# Nanobody substitutions against a DUF5666 domain-containing protein

The surface this nanobody covers is made of strands, the loops around them and a short stretch of helix, with a mix of aromatic, aliphatic, polar and charged side chains. It belongs to a DUF5666 domain-containing protein from an Acidobacteriota bacterium. All structures and outcomes here are computed, and none has been checked by experiment.

Target sequence: MTRLKQLAFTGVLAATLALTSTSPAWSHHSHAMFDHDKEVTITGTVSQYIFRNPHVFLYMDVKNDAGETITYTVEFSNLTNMLKMGFAATTFKAGDKVTVTMHPLNDGRPGGNYIVATTEDGKQLGRL

Starting nanobody: EVQLVESGGGLVQAGGSLRLSCVASGITLGNLRLAWYRQPPGNERDWVATIGSGSTEYADSVKGRFTVSRDNAKNTLYLQMNSLEPEDTATYYCWDPWRNIWGQGTLVTVSS

Structure prediction before any mutation:
Amino acid sequence: MTRLKQLAFTGVLAATLALTSTSPAWSHHSHAMFDHDKEVTITGTVSQYIFRNPHVFLYMDVKNDAGETITYTVEFSNLTNMLKMGFAATTFKAGDKVTVTMHPLNDGRPGGNYIVATTEDGKQLGRL
Amino acid sequence: EVQLVESGGGLVQAGGSLRLSCVASGITLGNLRLAWYRQPPGNERDWVATIGSGSTEYADSVKGRFTVSRDNAKNTLYLQMNSLEPEDTATYYCWDPWRNIWGQGTLVTVSS
């Protein structure tokens, strides 16, 4: 939908990205772990769901095109926010199929910061 | 292989201080968001402190008494615990959530 129009806005976004990229040595010490300009959607099998403060974590196994299993780490919010969004300690369990959209890690490791999760029965939870 | 090894626990009187260490091997800690948890006897693990790139957060029960820090030259995470209370008695763990790795823990016993 926005691919060609994003290219048309690339001049403005490129100026924004160029401003961030013109901060050489001290910018790689940035506190931002996640690329908030990207969204990645993964589908896989829950391996572990840790429902604790200060951040909930979901670990999920995703098969790549080569048939290898890659474990993704998805950071969520604190318990108060998670409960407001309809997540509970029982929302996921090992073996469940799940789809997650997230802002990926900047350093290329498999993982990110959640946007939305879709349960196996199609329930969408998160920042809707 | 990536390992986290806690040390520095022991027996201390109420009001005393201890510094816990968590030495990482197989990874560089760098700016990773890492955490300290504790498990009191017969209870669940409770969050204690988190250190990220340029930020620290503390559980209300330890705020003002505990300080988390890191020394990248030693690849070590620290927890400075001051004004210890008997309620601080627990096994203390460091945790790397991005690899889902826990240390084996170090026991802190605070006597009254």

Numbering runs sequentially along each chain and follows no antibody scheme. Substituted residues always belong to the binder, and each trial is built on the running best.

## Trial 1: S53G and R99Y

Ser53 sits in CDR2 and Arg99 in CDR3; their contacts are unknown, because the starting design cannot be placed reliably on the target. The S53G/R99Y variant should bind far more tightly than the start, and it becomes the running best.

Gly53 grazes target His29, Ser30, Ala32 and Met33, while Tyr99 just reaches target Arg109. Glycine may let CDR2 approach more closely, and losing Arg99 may relieve charge repulsion, but the effects cannot be separated.

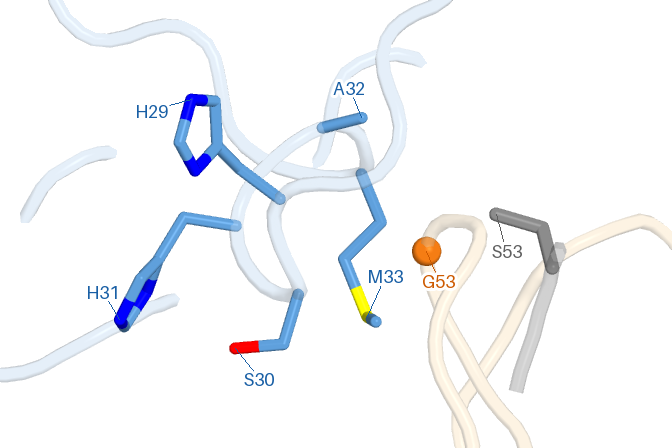
S53G beside target His29 to Met33, with the old side chain gray, the new one orange and target residues blue. Throughout, dashed lines are the polar contacts of just the one model drawn; a bond that most other predictions lack is treated as absent in the text.

## Trial 2: G54L and E57D

In CDR2, Gly54 has no consistent contact, while Glu57 rests on target Pro54 and hydrogen-bonds to target His55. Following G54L and E57D, the modelled complex is much less stable.

Leu54 meets target His29, but Asp57 loses touch with the target. Aspartate keeps the charge on a shorter side chain, so reach may be the problem, as may leucine's bulk.

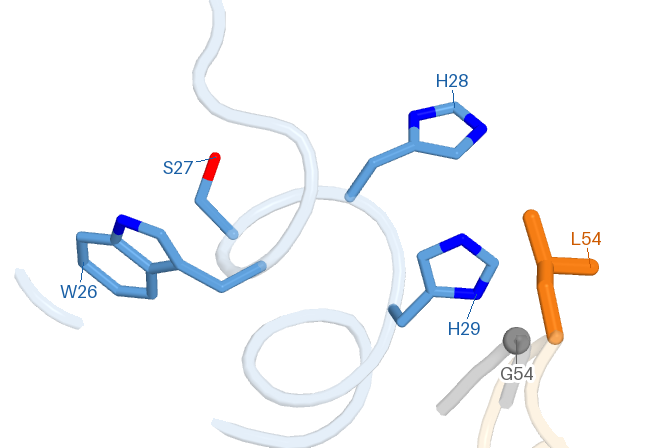
G54L beside target Trp26, Ser27, His28 and His29.

## Trial 3: R33Q and G52A

Arg33 in CDR1 lies against target Met33 and His55 and forms a salt bridge with target Glu75. Gly52 in CDR2 brushes target Met33. With R33Q and G52A in place, predicted binding is far weaker than for the running best.

No reliable binding arrangement emerges. Neutral glutamine cannot form the salt bridge, a plausible cause, though alanine's methyl group could also crowd the interface.

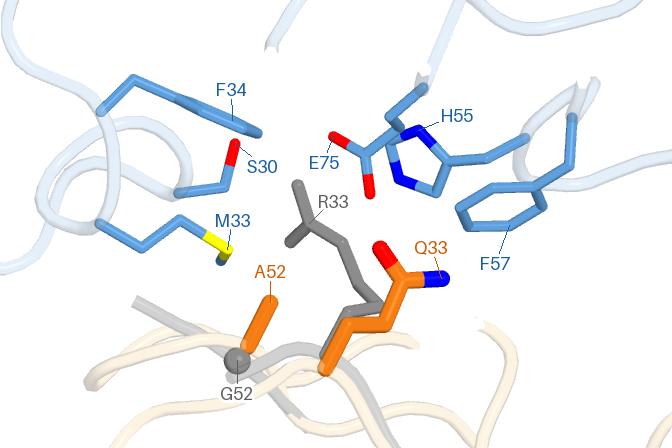
R33Q and G52A overlaid on the earlier pose, near target Met33, His55 and Glu75.

## Trial 4: N31S and W98F

Asn31 in CDR1 lightly touches target Ala32 and Met33. Trp98 in CDR3 sits against target Phe34, Phe57, Thr73, Glu75 and Leu105, with a backbone hydrogen bond to that threonine. Against the running best, N31S and W98F are predicted to leave a poorer binder.

Both new residues keep the old partners, and Phe98 adds target Met33, but binder Leu32 loses its packing on that methionine. The smaller ring may fill this hydrophobic patch less well in this setting.

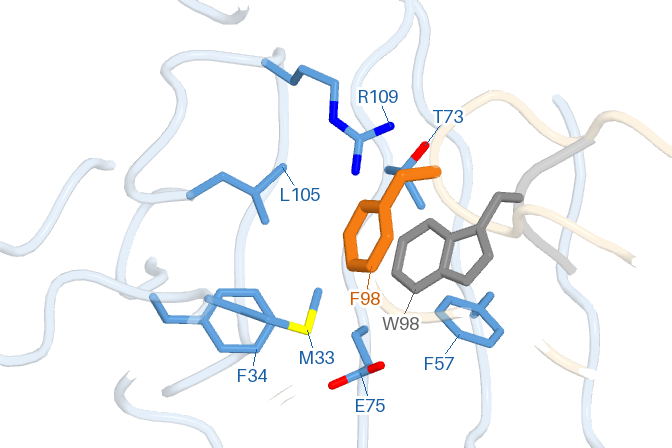
W98F among target Met33, Phe34, Phe57, Thr73, Glu75 and Leu105.

## Trial 5: R33D, T50D and P97I

Arg33 pairs with target Glu75, and Thr50 in CDR2 grazes target Pro54. Pro97 in CDR3 lies on target Phe57 and makes a backbone hydrogen bond to target Tyr59. The R33D/T50D/P97I variant should bind much less tightly than the running best.

Its placement is too uncertain to give contacts. Asp33 probably repels the target glutamate, and replacing proline may loosen CDR3.

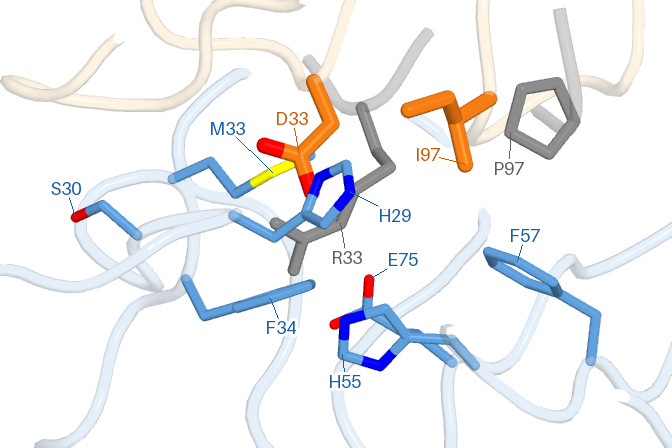
R33D and P97I near target Met33, His55, Phe57 and Glu75.

## Trial 6: L32F and R33D

Leu32 in CDR1 contacts target Met33 and Arg109, next to the salt bridge made by Arg33. Following L32F and R33D, the complex is predicted to be far less stable.

Phe32 keeps only target Met33. Asp33 hydrogen-bonds to target His55 but brings its negative charge close to target Glu75, and binder Glu57 loses its hold on target Pro54 and His55. Turning attraction into repulsion is the likeliest cost.

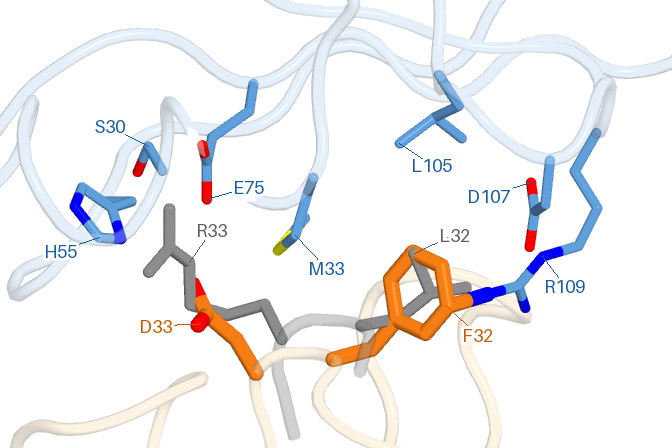
R33D and L32F near target Met33, His55, Glu75 and Arg109.

## Trial 7: L32F and R33Y

Leu32, against target Met33 and Arg109, and Arg33, bridged to target Glu75, now both become aromatic. With L32F and R33Y in place, computed binding is much weaker than for the running best.

Phe32 retains leucine's partners, and Tyr33 lies against target Met33, His55 and Phe57. The salt bridge is gone, however, as are the packing and hydrogen bond of binder Glu57. Aromatic contact appears to be a poor replacement for the charge pair.

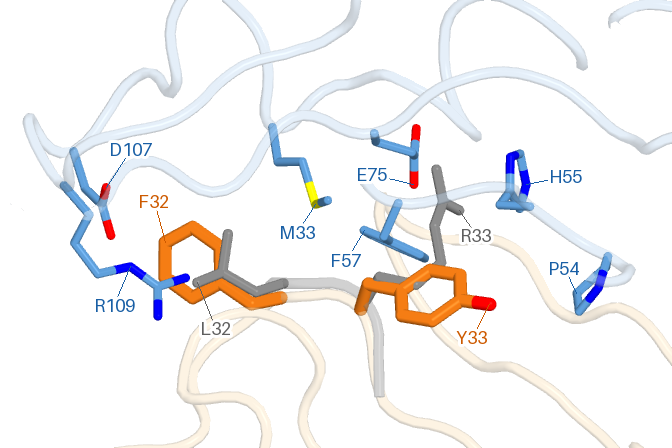
R33Y and L32F near target Met33, His55, Phe57, Glu75 and Arg109.

## Trial 8: L32F and P97F

Leu32 touches target Met33 and Arg109, while Pro97 engages target Phe57 and Tyr59. Against the running best, L32F and P97F are predicted to make a far poorer binder.

The variant finds no dependable position on the target. Phe32 is compatible with a defined complex in trials 6 and 7, so suspicion falls on losing proline's compact, rigid ring, though that change is not isolated.

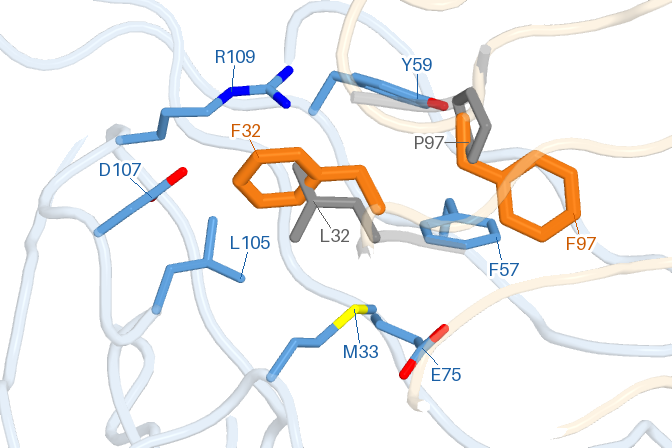
P97F and L32F near target Met33, Phe57, Tyr59 and Arg109.

## Trial 9: L32Y, L34N and W98F

Leu32 contacts target Met33 and Arg109, and Leu34, also in CDR1, has no lasting contact. Trp98 covers the patch around target Phe34, Phe57 and Leu105. The L32Y/L34N/W98F variant should bind more tightly than the running best, and all three substitutions are carried forward.

Tyr32 settles against target Met33, Phe34, Phe57 and Leu105 and hydrogen-bonds to target Glu75. Phe98 keeps its backbone bond and now lies along target Thr73, Leu105, Arg109 and Pro110. Asn34 stays off the interface, binder Trp102 gains target Arg52, and binder Glu57 slips off target Pro54.

Tyrosine seems to take over the space that tryptophan vacates, which could explain why W98F fares differently here than in trial 4.

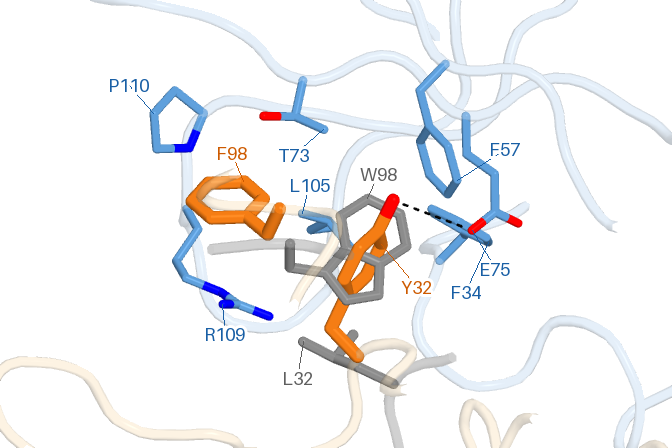
W98F and L32Y among target Phe34, Phe57, Thr73, Glu75, Leu105 and Pro110.

## Trial 10: N31S and E57Q

In the running best, Asn31 only skims target Met33, and Glu57 only skims target His55. Following N31S and E57Q, the modelled complex is more stable, and both substitutions are kept.

Ser31 tucks against target Asp107 and hydrogen-bonds to it and to target Arg109, while Gln57 remains in faint contact with target His55. The small hydroxyl side chain plausibly suits this charged loop, although it makes no such bonds in trial 4, and removing the charge of Glu57 may also help.

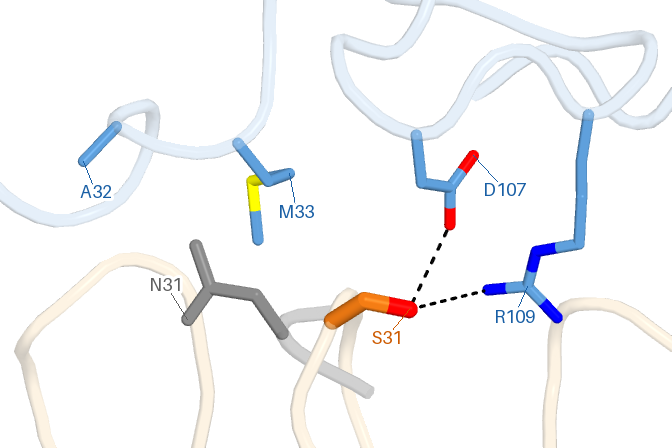
N31S near target Ala32, Met33, Asp107 and Arg109.

## Trial 11: N34L and Q57V

Asn34 has no regular partner on the target, and Gln57 just reaches target His55. With N34L and Q57V in place, binding is expected to be far weaker than for the running best.

Neither new residue holds a contact, so direct interactions explain little. CDR1 does rearrange: Ser31 trades target Asp107 and Arg109 for the backbone of target Ala32, and Tyr32 bonds to target Asp107. Asn34 may therefore help set the loop's shape.

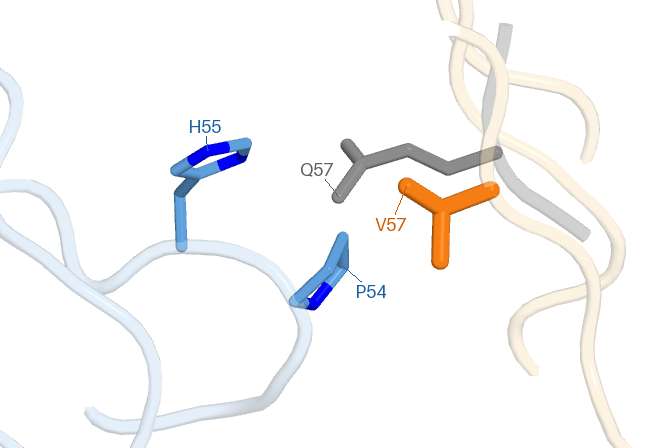
Q57V beside target Pro54 and His55.

## Trial 12: Y32H, G54R and Y99M

Tyr32 fills the hydrophobic patch and bonds to target Glu75, Gly54 grazes target His29, and Tyr99 grazes target Arg109. Against the running best, Y32H, G54R and Y99M are predicted to leave a much poorer binder.

His32 gives up target Phe34, Phe57 and Glu75 and bonds to target Asp107 and Arg109, which binder Ser31 loses. Arg54 meets target His29, and Met99 has no consistent contact. New packing by binder Trp95 and Phe98 apparently cannot make up for a smaller, more polar ring at position 32.

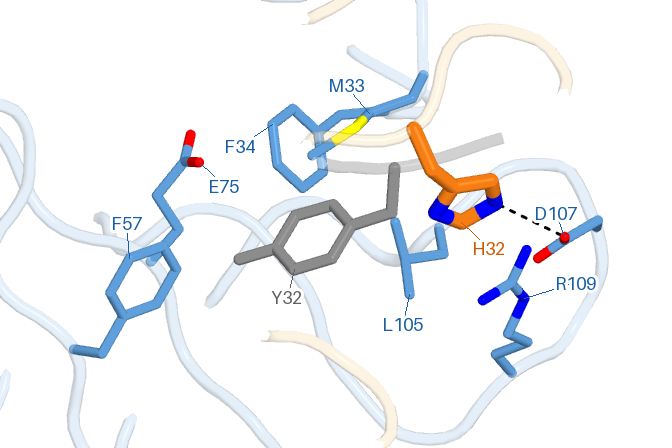
Y32H among target Met33, Phe34, Phe57, Glu75, Asp107 and Arg109.

## Trial 13: G53L, P97Y and F98E

Gly53 skims target His29 to Met33, Pro97 rests on target Phe57, and Phe98 lies along target Thr73, Leu105, Arg109 and Pro110. The G53L/P97Y/F98E variant should bind far less tightly than the running best.

The nanobody docks differently, with Leu53 on target His36, Tyr97 on target Ser77 and Leu128, and Glu98 bonded to target His31. The added bulk and charge probably do not fit the original arrangement.

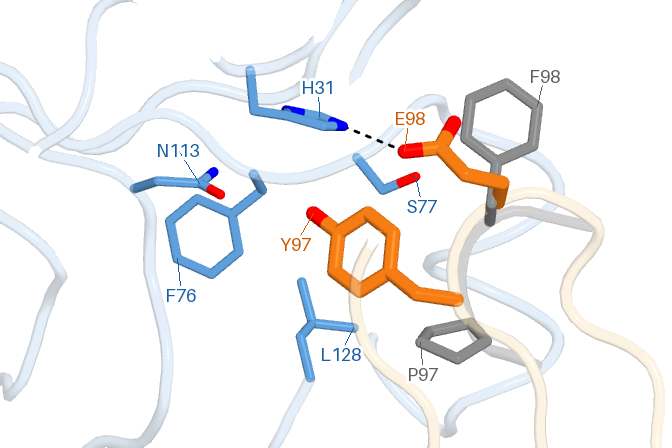
F98E and P97Y near target His31, Ser77 and Leu128, with the old binder overlaid on the variant's pose.

## Trial 14: G54S and F98E

Gly54 lightly touches target His29, and Phe98 covers target Leu105, Pro110 and their neighbours. Following G54S and F98E, the computed complex is much less stable.

No trustworthy pose results. As in trial 13, glutamate seems ill suited to replace a ring on largely nonpolar surface, even with target Arg109 nearby. A cost from Ser54 cannot be excluded.

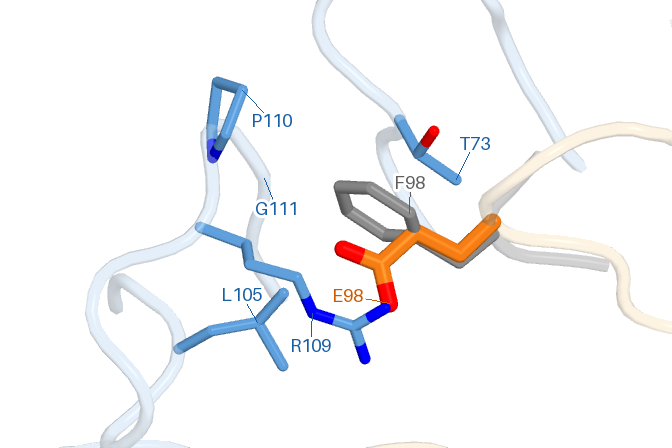
F98E overlaid on the earlier pose, near target Thr73, Leu105, Arg109 and Pro110.

## Trial 15: R33D and G53S

Arg33 now bonds to the backbone of target Ser30 as well as pairing with target Glu75, and Gly53 brushes the target's helical stretch. With R33D and G53S in place, predicted binding is far weaker than for the running best.

Asp33 again bonds to target His55 while sitting close to the like charge of target Glu75, and Ser53 makes only faint contact. Binder Tyr32 loses its bond to that glutamate, and binder Ser31 and Ser55 lose packing. Repulsion likely unsettles the surrounding interface.

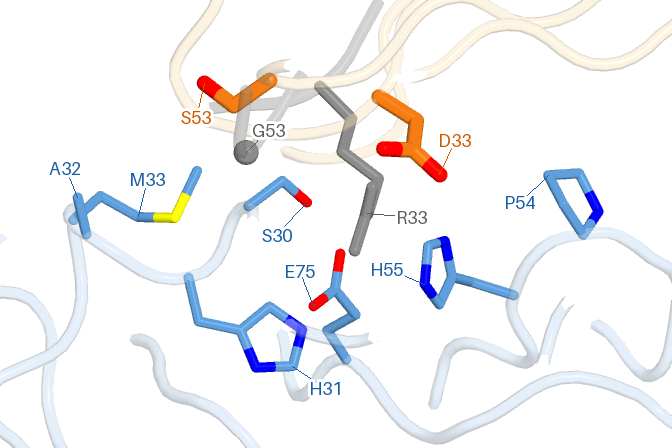
R33D and G53S near target Ser30, Met33, His55 and Glu75.

## Trial 16: S55T, Q57V and N100A

In CDR2, Ser55 sits against target Ser30 and Gln57 grazes target His55. Asn100 in CDR3 hydrogen-bonds to target Gln48 and leans on target Tyr59. Against the running best, S55T, Q57V and N100A are predicted to give a poorer binder.

Thr55 adds target His29, Val57 loses contact, and Ala100 keeps target Tyr59 without the hydrogen bond. Binder Trp95 shifts from target Phe57 to Ile50, and binder Tyr37 bonds to the backbone of target Asn53. Losing the amide side chains may outweigh these gains.

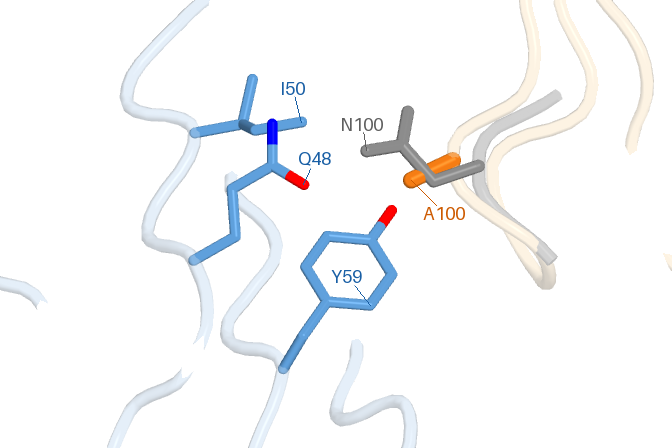
N100A beside target Gln48, Ile50 and Tyr59.

## Trial 17: Y32P, G54S and P97N

Tyr32 spans the hydrophobic patch and target Glu75, Gly54 skims target His29, and Pro97 engages target Phe57 and Tyr59. The Y32P/G54S/P97N variant should bind much less tightly than the running best.

Ser54 and Asn97 preserve the old contacts, but Pro32 hardly reaches the patch. Binder Ser31 also loses target Asp107, and binder Arg33 loses target Met33. Proline, which removes the aromatic ring and constrains CDR1, is the probable cause.

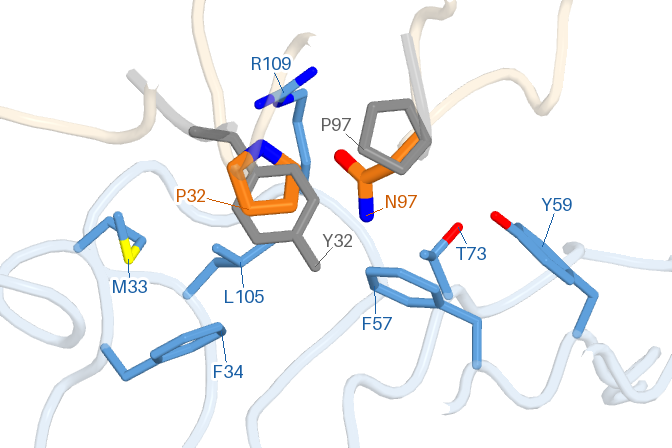
Y32P and P97N near target Met33, Phe34, Phe57, Tyr59 and Leu105.

## The design with N31S, L32Y, L34N, S53G, E57Q, W98F and R99Y

The overall best comes from trial 10 and includes the substitutions of trials 1 and 9. It has a confidently modelled interface and is predicted to bind far better than the start.

Final sequence: EVQLVESGGGLVQAGGSLRLSCVASGITLGSYRNAWYRQPPGNERDWVATIGGGSTQYADSVKGRFTVSRDNAKNTLYLQMNSLEPEDTATYYCWDPFYNIWGQGTLVTVSS

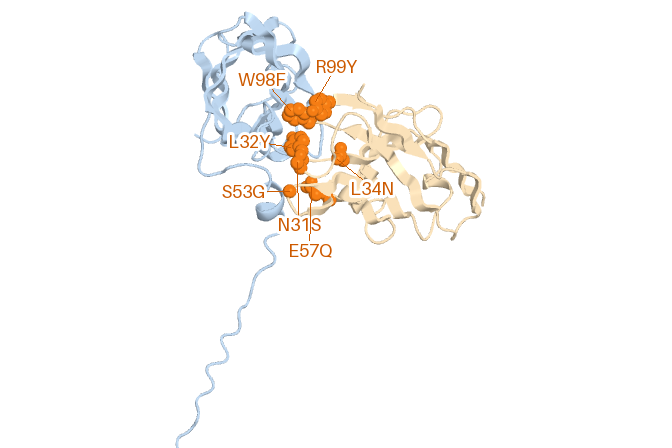
The whole final complex, with the target pale blue, the binder pale orange and side chains that differ from the start as orange spheres.

## What this target wants from a binder

Every trial combines substitutions, so preferences at single positions are inferences. In CDR1, the predictions favor serine at 31 for target Asp107 and Arg109, tyrosine at 32 to cover target Met33, Phe34, Phe57 and Leu105 while bonding to target Glu75, and arginine at 33 to pair with that same glutamate. Binder Asn34 may support this loop indirectly.

In CDR3, they favor Pro97 against target Phe57, Asn100 for target Gln48, and an aromatic ring at 98, with phenylalanine doing well alongside binder Tyr32. In CDR2, they lean toward glycines at 52 to 54 and a long polar side chain such as glutamine at 57. Binder Tyr37, Trp47, Ser55 and Trp95 complete the interface on target Arg52, Pro54, Ser30 and Phe57, respectively.

The predictions disfavor acidic residues at binder positions 33 and 98, neutral replacements for Arg33, histidine or proline at 32, bulky residues at 97, and shorter side chains at 57.